# Fitting a nanobody to the helical face of a DUF488 protein

A surface built from alanine, glycine and acidic residues poses a chemical problem. Its small residues offer little nonpolar area to bury, while its carboxylates are costly to take out of water unless they find new partners. The site considered here is such a surface, a mostly helical face of a DUF488 domain-containing protein from Microbacteriaceae, and the binder is a nanobody (VHH).

Target sequence: MTTIHVKRIRDAADASDGTRILVNRLWPRGISKERAALTMWLKEITPSNELRKAYHGGELDADAFAAAYRGELEADDEARAEARVELRRLLAEHETVTLLFDAANTEFNHATVLREWILEGGLDATR

Starting nanobody: QVQLVESGGGLVQAGGSLRLSCAASGITVRNYILAWYRQDPGKQRALVARIGLKGLAYYDDSVKGRFTISRDNAKNTVHLQMNSLKPEDTAVYYCNAFDYKELKEYWGQGTQVTVSS

The structures are computed, and each change in binding is judged from a model's prediction, with no laboratory measurement. Residues are numbered sequentially along each chain, without an antibody numbering scheme. Every substitution is made in the nanobody, and each trial is built on and compared with the best design so far, called the template.

Trial 1. Y100L replaces a CDR3 tyrosine that lies against target A68, G71 and E72. The result is a large predicted loss, and the template stays. The model can no longer place the nanobody with confidence. A flat ring probably covers this shallow stretch of helix better than a branched side chain does.

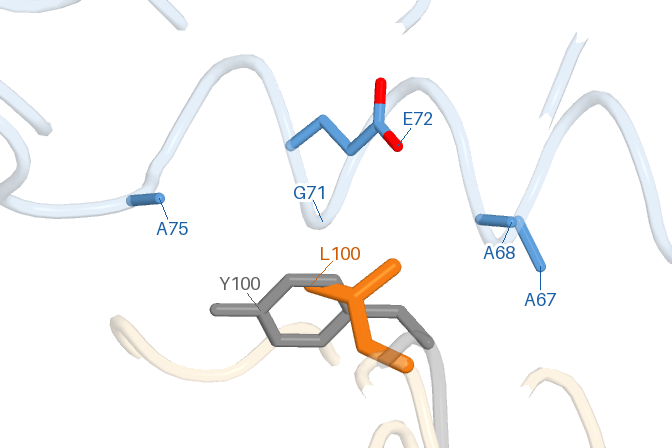
Y100L beside target A67, A68, G71, E72 and A75, with the old side chain gray, the new one orange and target residues blue, as in all close-ups. Only one of the repeated predictions is pictured each time, with dashes for its possible hydrogen bonds; the discussion ignores those that don't recur across predictions.

Trial 2. Y58M changes a CDR2 residue that grazes target R70 and E120, and E105Q a CDR3 residue with no stable target contact. The pair comes out ahead in the prediction and becomes the template. M58 and Q105 engage the target no more than their predecessors did. Elsewhere, binder K54 reaches target A125, binder Y100 reaches target A75, and binder L103 shifts from target L60 to L51. Shedding a negative charge may help against an acidic surface, but neither substitution can be credited alone.

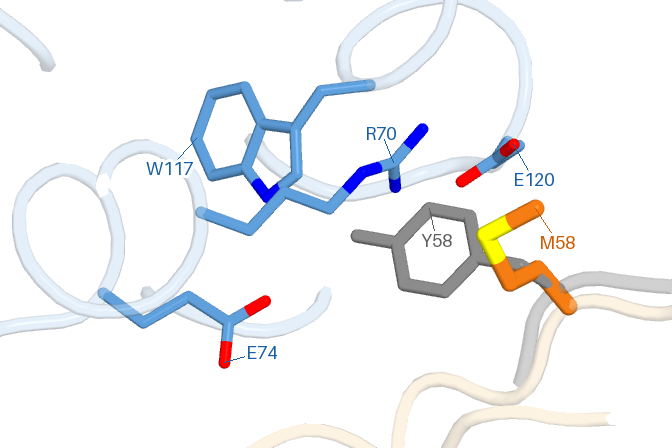
Y58M beside target R70, E74, W117 and E120.

Trial 3. R50K and L56N both alter CDR2. Binder R50 hydrogen-bonds to the backbone of target D63 and rests on target A67, close to the like charge of target R70; binder L56 covers target E120 and G121. The variant falls far behind in the prediction and is dropped. K50 loses both contacts but remains near that positive charge, while N56 hydrogen-bonds to target E74 and touches G122. Lysine may keep arginine's repulsion without its benefits, although lost leucine packing could matter as much.

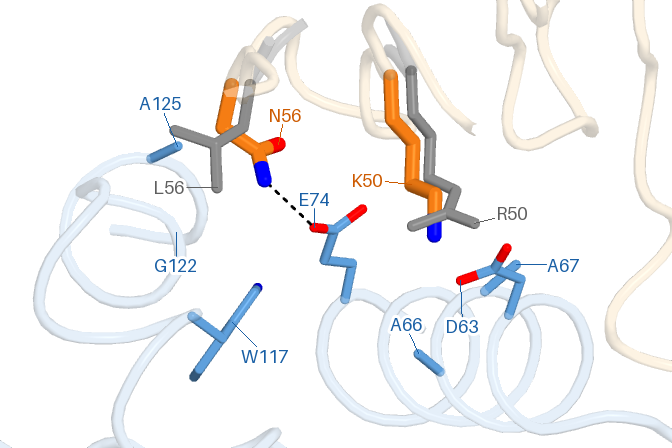
R50K and L56N with target D63, A66, A67, E74, W117, G122 and A125.

Trial 4. F98T and Y100L replace two CDR3 rings, the first lying on target A64, A67 and A68, the second on target A68, G71, E72 and A75. A large predicted loss leaves the template unchanged. No reliable binding arrangement emerges. Because Y100L alone has a similar effect in trial 1, this says little about threonine at position 98.

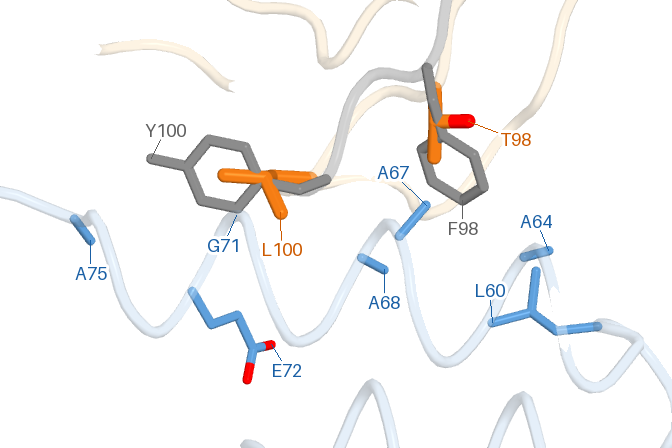
F98T and Y100L with target L60, A64, A67, A68, G71, E72 and A75.

Trial 5. L53V shortens a CDR2 leucine that leans on target E74 and hydrogen-bonds to it through the backbone. M58Y restores tyrosine where methionine skims target R70 and E120. Together they come out behind in the prediction, and neither is kept. V53 hardly reaches target E74, while Y58 settles against target E120. Valine may be too short to support the loop here, but the reversal at position 58 could also contribute.

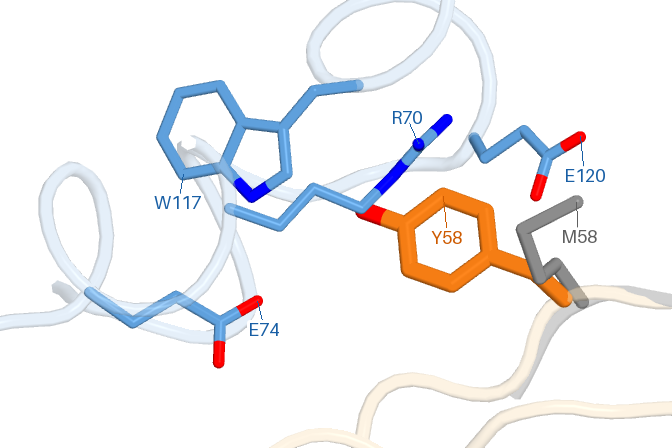
M58Y beside target R70, E74, W117 and E120.

Trial 6. I33S changes a CDR1 residue touching target G71, and L56Y changes the leucine over target E120 and G121. The predicted loss is large, so both are discarded. The nanobody's placement becomes uncertain. Serine may remove useful nonpolar contact, tyrosine may crowd the target, or both.

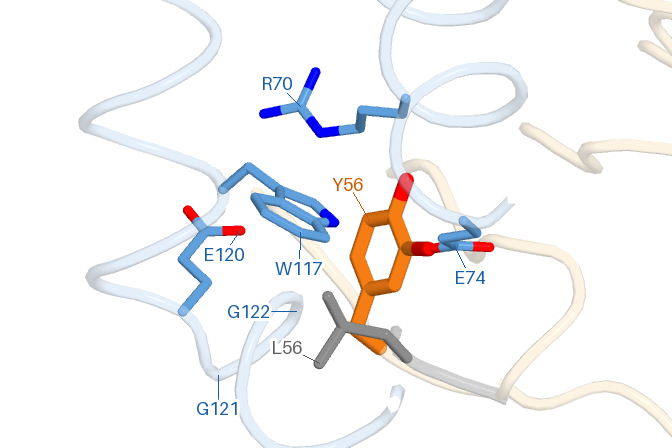
L56Y with target R70, E74, W117, E120, G121 and G122.

Trial 7. L53E puts glutamate in place of the leucine against target E74. It comes out far behind in the prediction, and the template stands. There is no dependable complex to inspect, but replacing nonpolar contact with a carboxylate next to another carboxylate is a plausible cause.

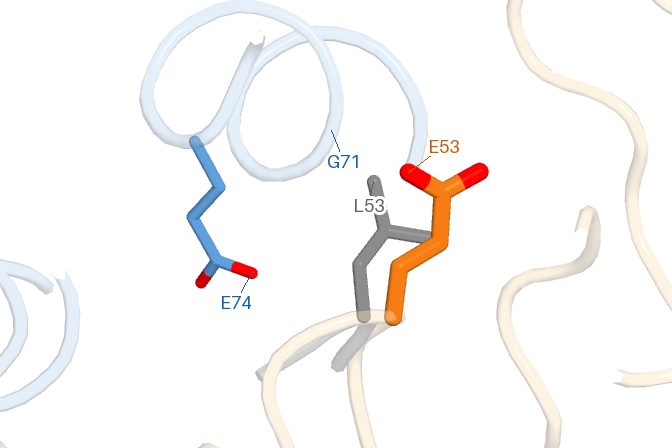
L53E beside target G71 and E74.

Trial 8. K54N replaces a CDR2 lysine that forms a salt bridge with target D76 and touches target A125. This brings a large predicted loss, and lysine stays. N54 hydrogen-bonds to target E74 and T126, but the salt bridge is gone, as is the bond from binder R50 to target D63. Neutral hydrogen bonds appear to be a poor exchange for a long, positive side chain in this acidic patch.

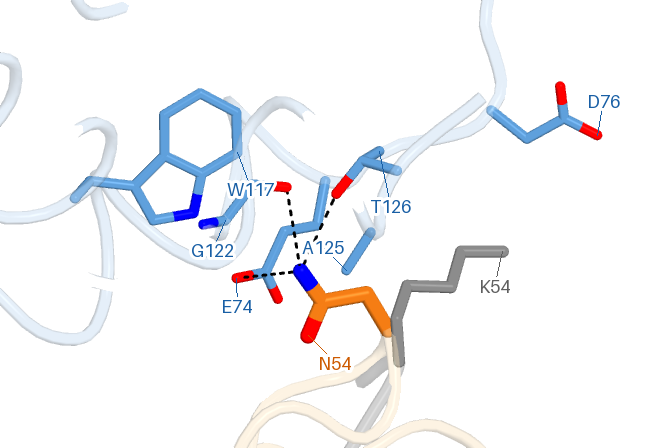
K54N with target E74, D76, W117, G122, A125 and T126.

Trial 9. M58H replaces the methionine that only brushes target R70 and E120. A predicted gain makes this the new template. H58 lies against target R70, E116 and E120 and hydrogen-bonds to E120. Binder L56 also gains target W117 and G122, and binder I33 gains target A67. The compact, polar ring seems to suit these charged neighbors and may let the surrounding residues sit closer.

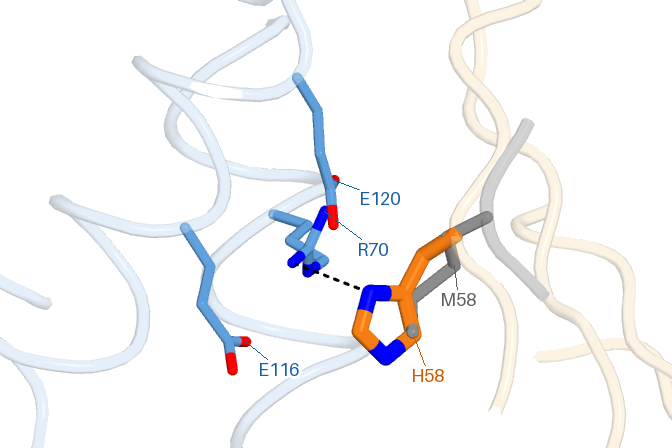
M58H beside target R70, E116 and E120.

Trial 10. L53K introduces lysine where the binder's backbone hydrogen-bonds to target E74. The variant is dropped after a large predicted loss. K53 makes only glancing contact with that glutamate, and the backbone bond disappears. Since both charges fare badly here, the position probably depends on leucine's shape and nonpolar character more than on charge pairing.

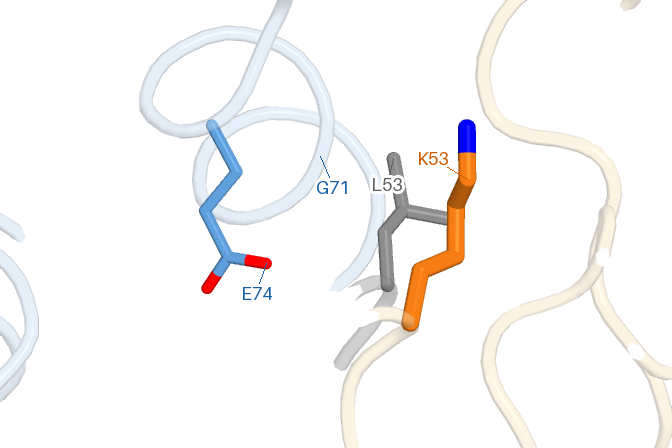
L53K beside target G71 and E74.

Trial 11. L103Q alters a CDR3 leucine nestled against target L51 and L60. Glutamine comes out behind in the prediction, so leucine remains. Q103 still touches both residues, though binder I33 loses target A67. The likely cost is chemical: an amide gives up water to lie against leucine side chains that offer no hydrogen bonds in return.

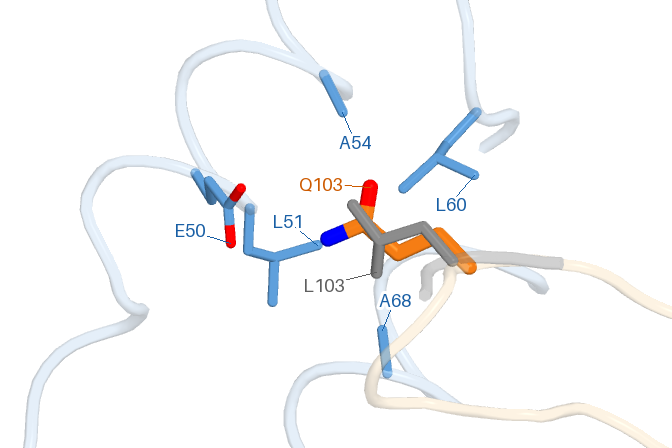
L103Q with target E50, L51, A54, L60 and A68.

Trial 12. R50G replaces the arginine that contacts target D63 and A67, and Y100S the ring on target A68, G71, E72 and A75. The pair gives a predicted loss and is not retained. G50 has no lasting contact, S100 keeps only target A68, and binder H58 loses its hydrogen bond. Reduced packing probably contributes. The contacts do not explain why the loss is milder than with Y100L, which is tested on an earlier template.

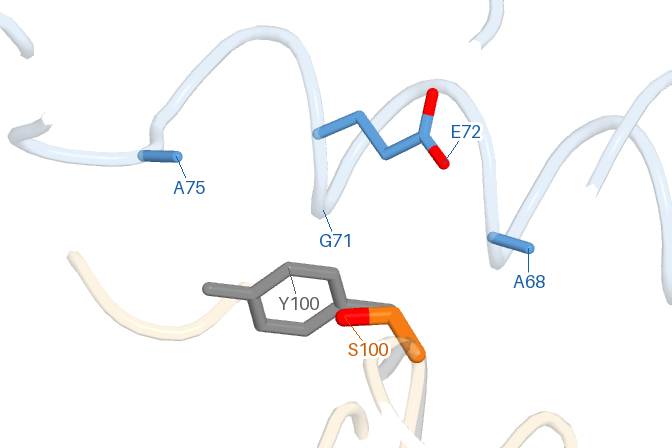
Y100S beside target A68, G71, E72 and A75.

Trial 13. Y100F removes the hydroxyl from the tyrosine on target A68, G71, E72 and A75. The prediction is essentially level, and the template keeps tyrosine. F100 touches the same residues, which suggests that the ring does the work and the hydroxyl adds little.

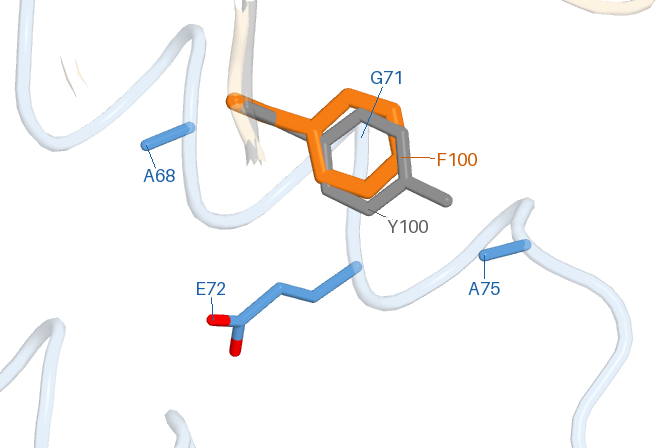
Y100F beside target A68, G71, E72 and A75.

Trial 14. R50V changes the arginine at target D63 and A67, while H58W changes the histidine at target R70, E116 and E120. The variant comes out behind in the prediction and is set aside. V50 makes no consistent contact, and W58 hydrogen-bonds to target E116 in place of E120. Binder F98 also loses target A64 and A67. Either the missing arginine or the larger ring could be shifting the interface.

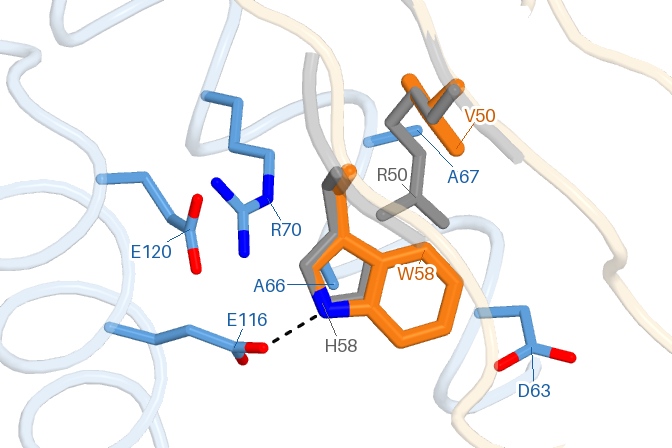
R50V and H58W with target D63, A66, A67, R70, E116 and E120.

Trial 15. F98D substitutes aspartate for the phenylalanine on target A64, A67 and A68. A large predicted loss follows, and the template is unchanged. The model finds no trustworthy placement. Alanine methyl groups cannot compensate a buried charge, and the acidic surroundings probably add repulsion.

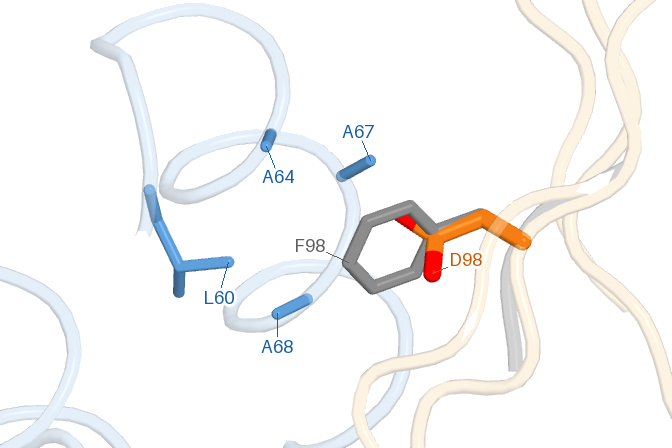
F98D, with the variant laid onto the earlier design's pose, beside target L60, A64, A67 and A68.

Trial 16. F98V puts valine in place of the same ring on target A64, A67 and A68. It comes out ahead in the prediction and is carried forward. V98 keeps target A67 and A68 and gives up A64, while binder L103 gains target E50. A smaller nonpolar group may let CDR3 settle more comfortably against the helix.

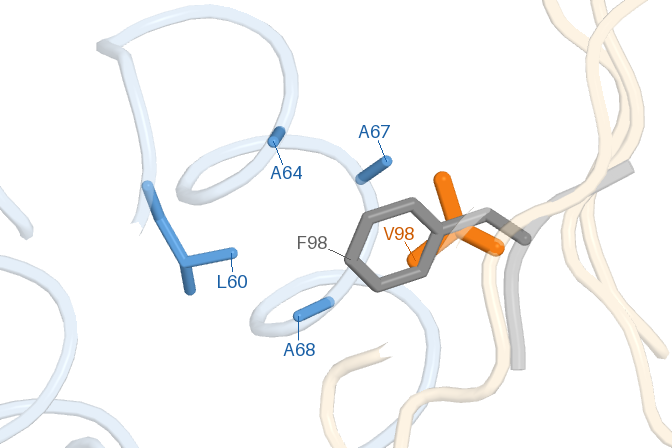
F98V beside target L60, A64, A67 and A68.

Trial 17. G52W replaces a CDR2 glycine that lightly touches target E74. The variant lands far behind in the prediction, and glycine stays. No convincing complex forms in the model. There may be no room for an indole ring, or the loop may need a backbone shape that glycine allows.

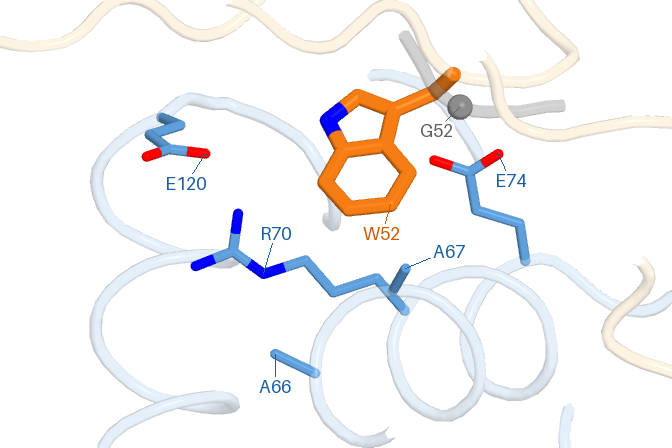
G52W with target A66, A67, R70, E74 and E120.

Trial 18. K54A replaces the lysine paired with target D76, and H58Y the histidine against target R70, E116 and E120. The outcome is a large predicted loss, and neither is kept. A54 touches target A125 and makes a backbone hydrogen bond to target E74, but has no salt bridge. Y58 retains only packing against target E120. Trials 8 and 9 suggest that both substitutions could contribute.

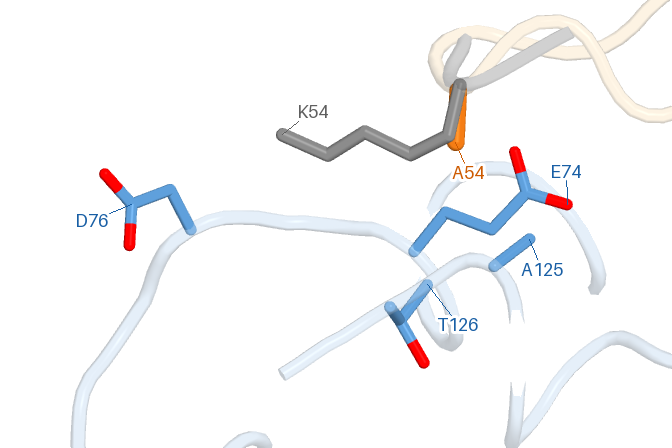
K54A beside target E74, D76, A125 and T126.

The best design is the template from trial 16, which differs from the start by Y58H, F98V and E105Q. It comes out far ahead of the starting nanobody in the prediction, and its interface is modelled with confidence.

Final nanobody: QVQLVESGGGLVQAGGSLRLSCAASGITVRNYILAWYRQDPGKQRALVARIGLKGLAHYDDSVKGRFTISRDNAKNTVHLQMNSLKPEDTAVYYCNAVDYKELKQYWGQGTQVTVSS

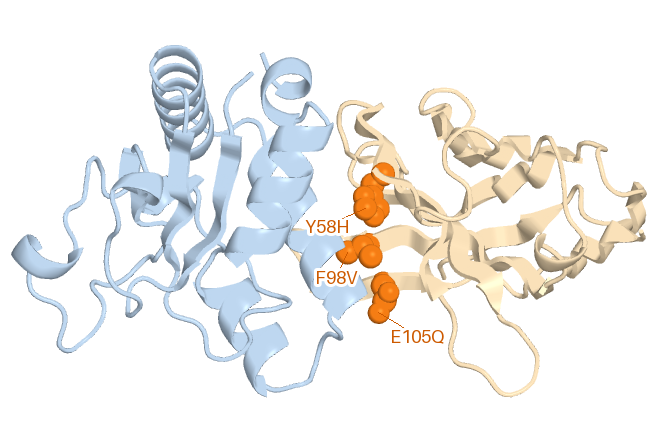
The final complex, with the target pale blue, the binder pale orange and the side chains that differ from the start as orange spheres.

Against this target, the predictions favor a CDR2 that meets the charged residues with specific partners: lysine at binder position 54 for target D76, and histidine at 58 for target E120. Leucine at 53 and glycine at 52 are preferred beside target E74. Binder R50, bonded to the backbone of target D63, and the nonpolar binder residues I33 and L56 also seem worth keeping, although they are changed only in paired substitutions.

In CDR3, the predictions favor nonpolar side chains shaped to each patch: a small one such as valine at 98 for the target's alanines, an aromatic ring at 100 over target G71, and leucine at 103 near target L51. Binder Q105 is carried along without a separate test. The changes they disfavor are charge of either sign at 53, an acid at 98, bulk at 52, a polar amide at 103, and removal of the positive charge at 54 or the ring at 100.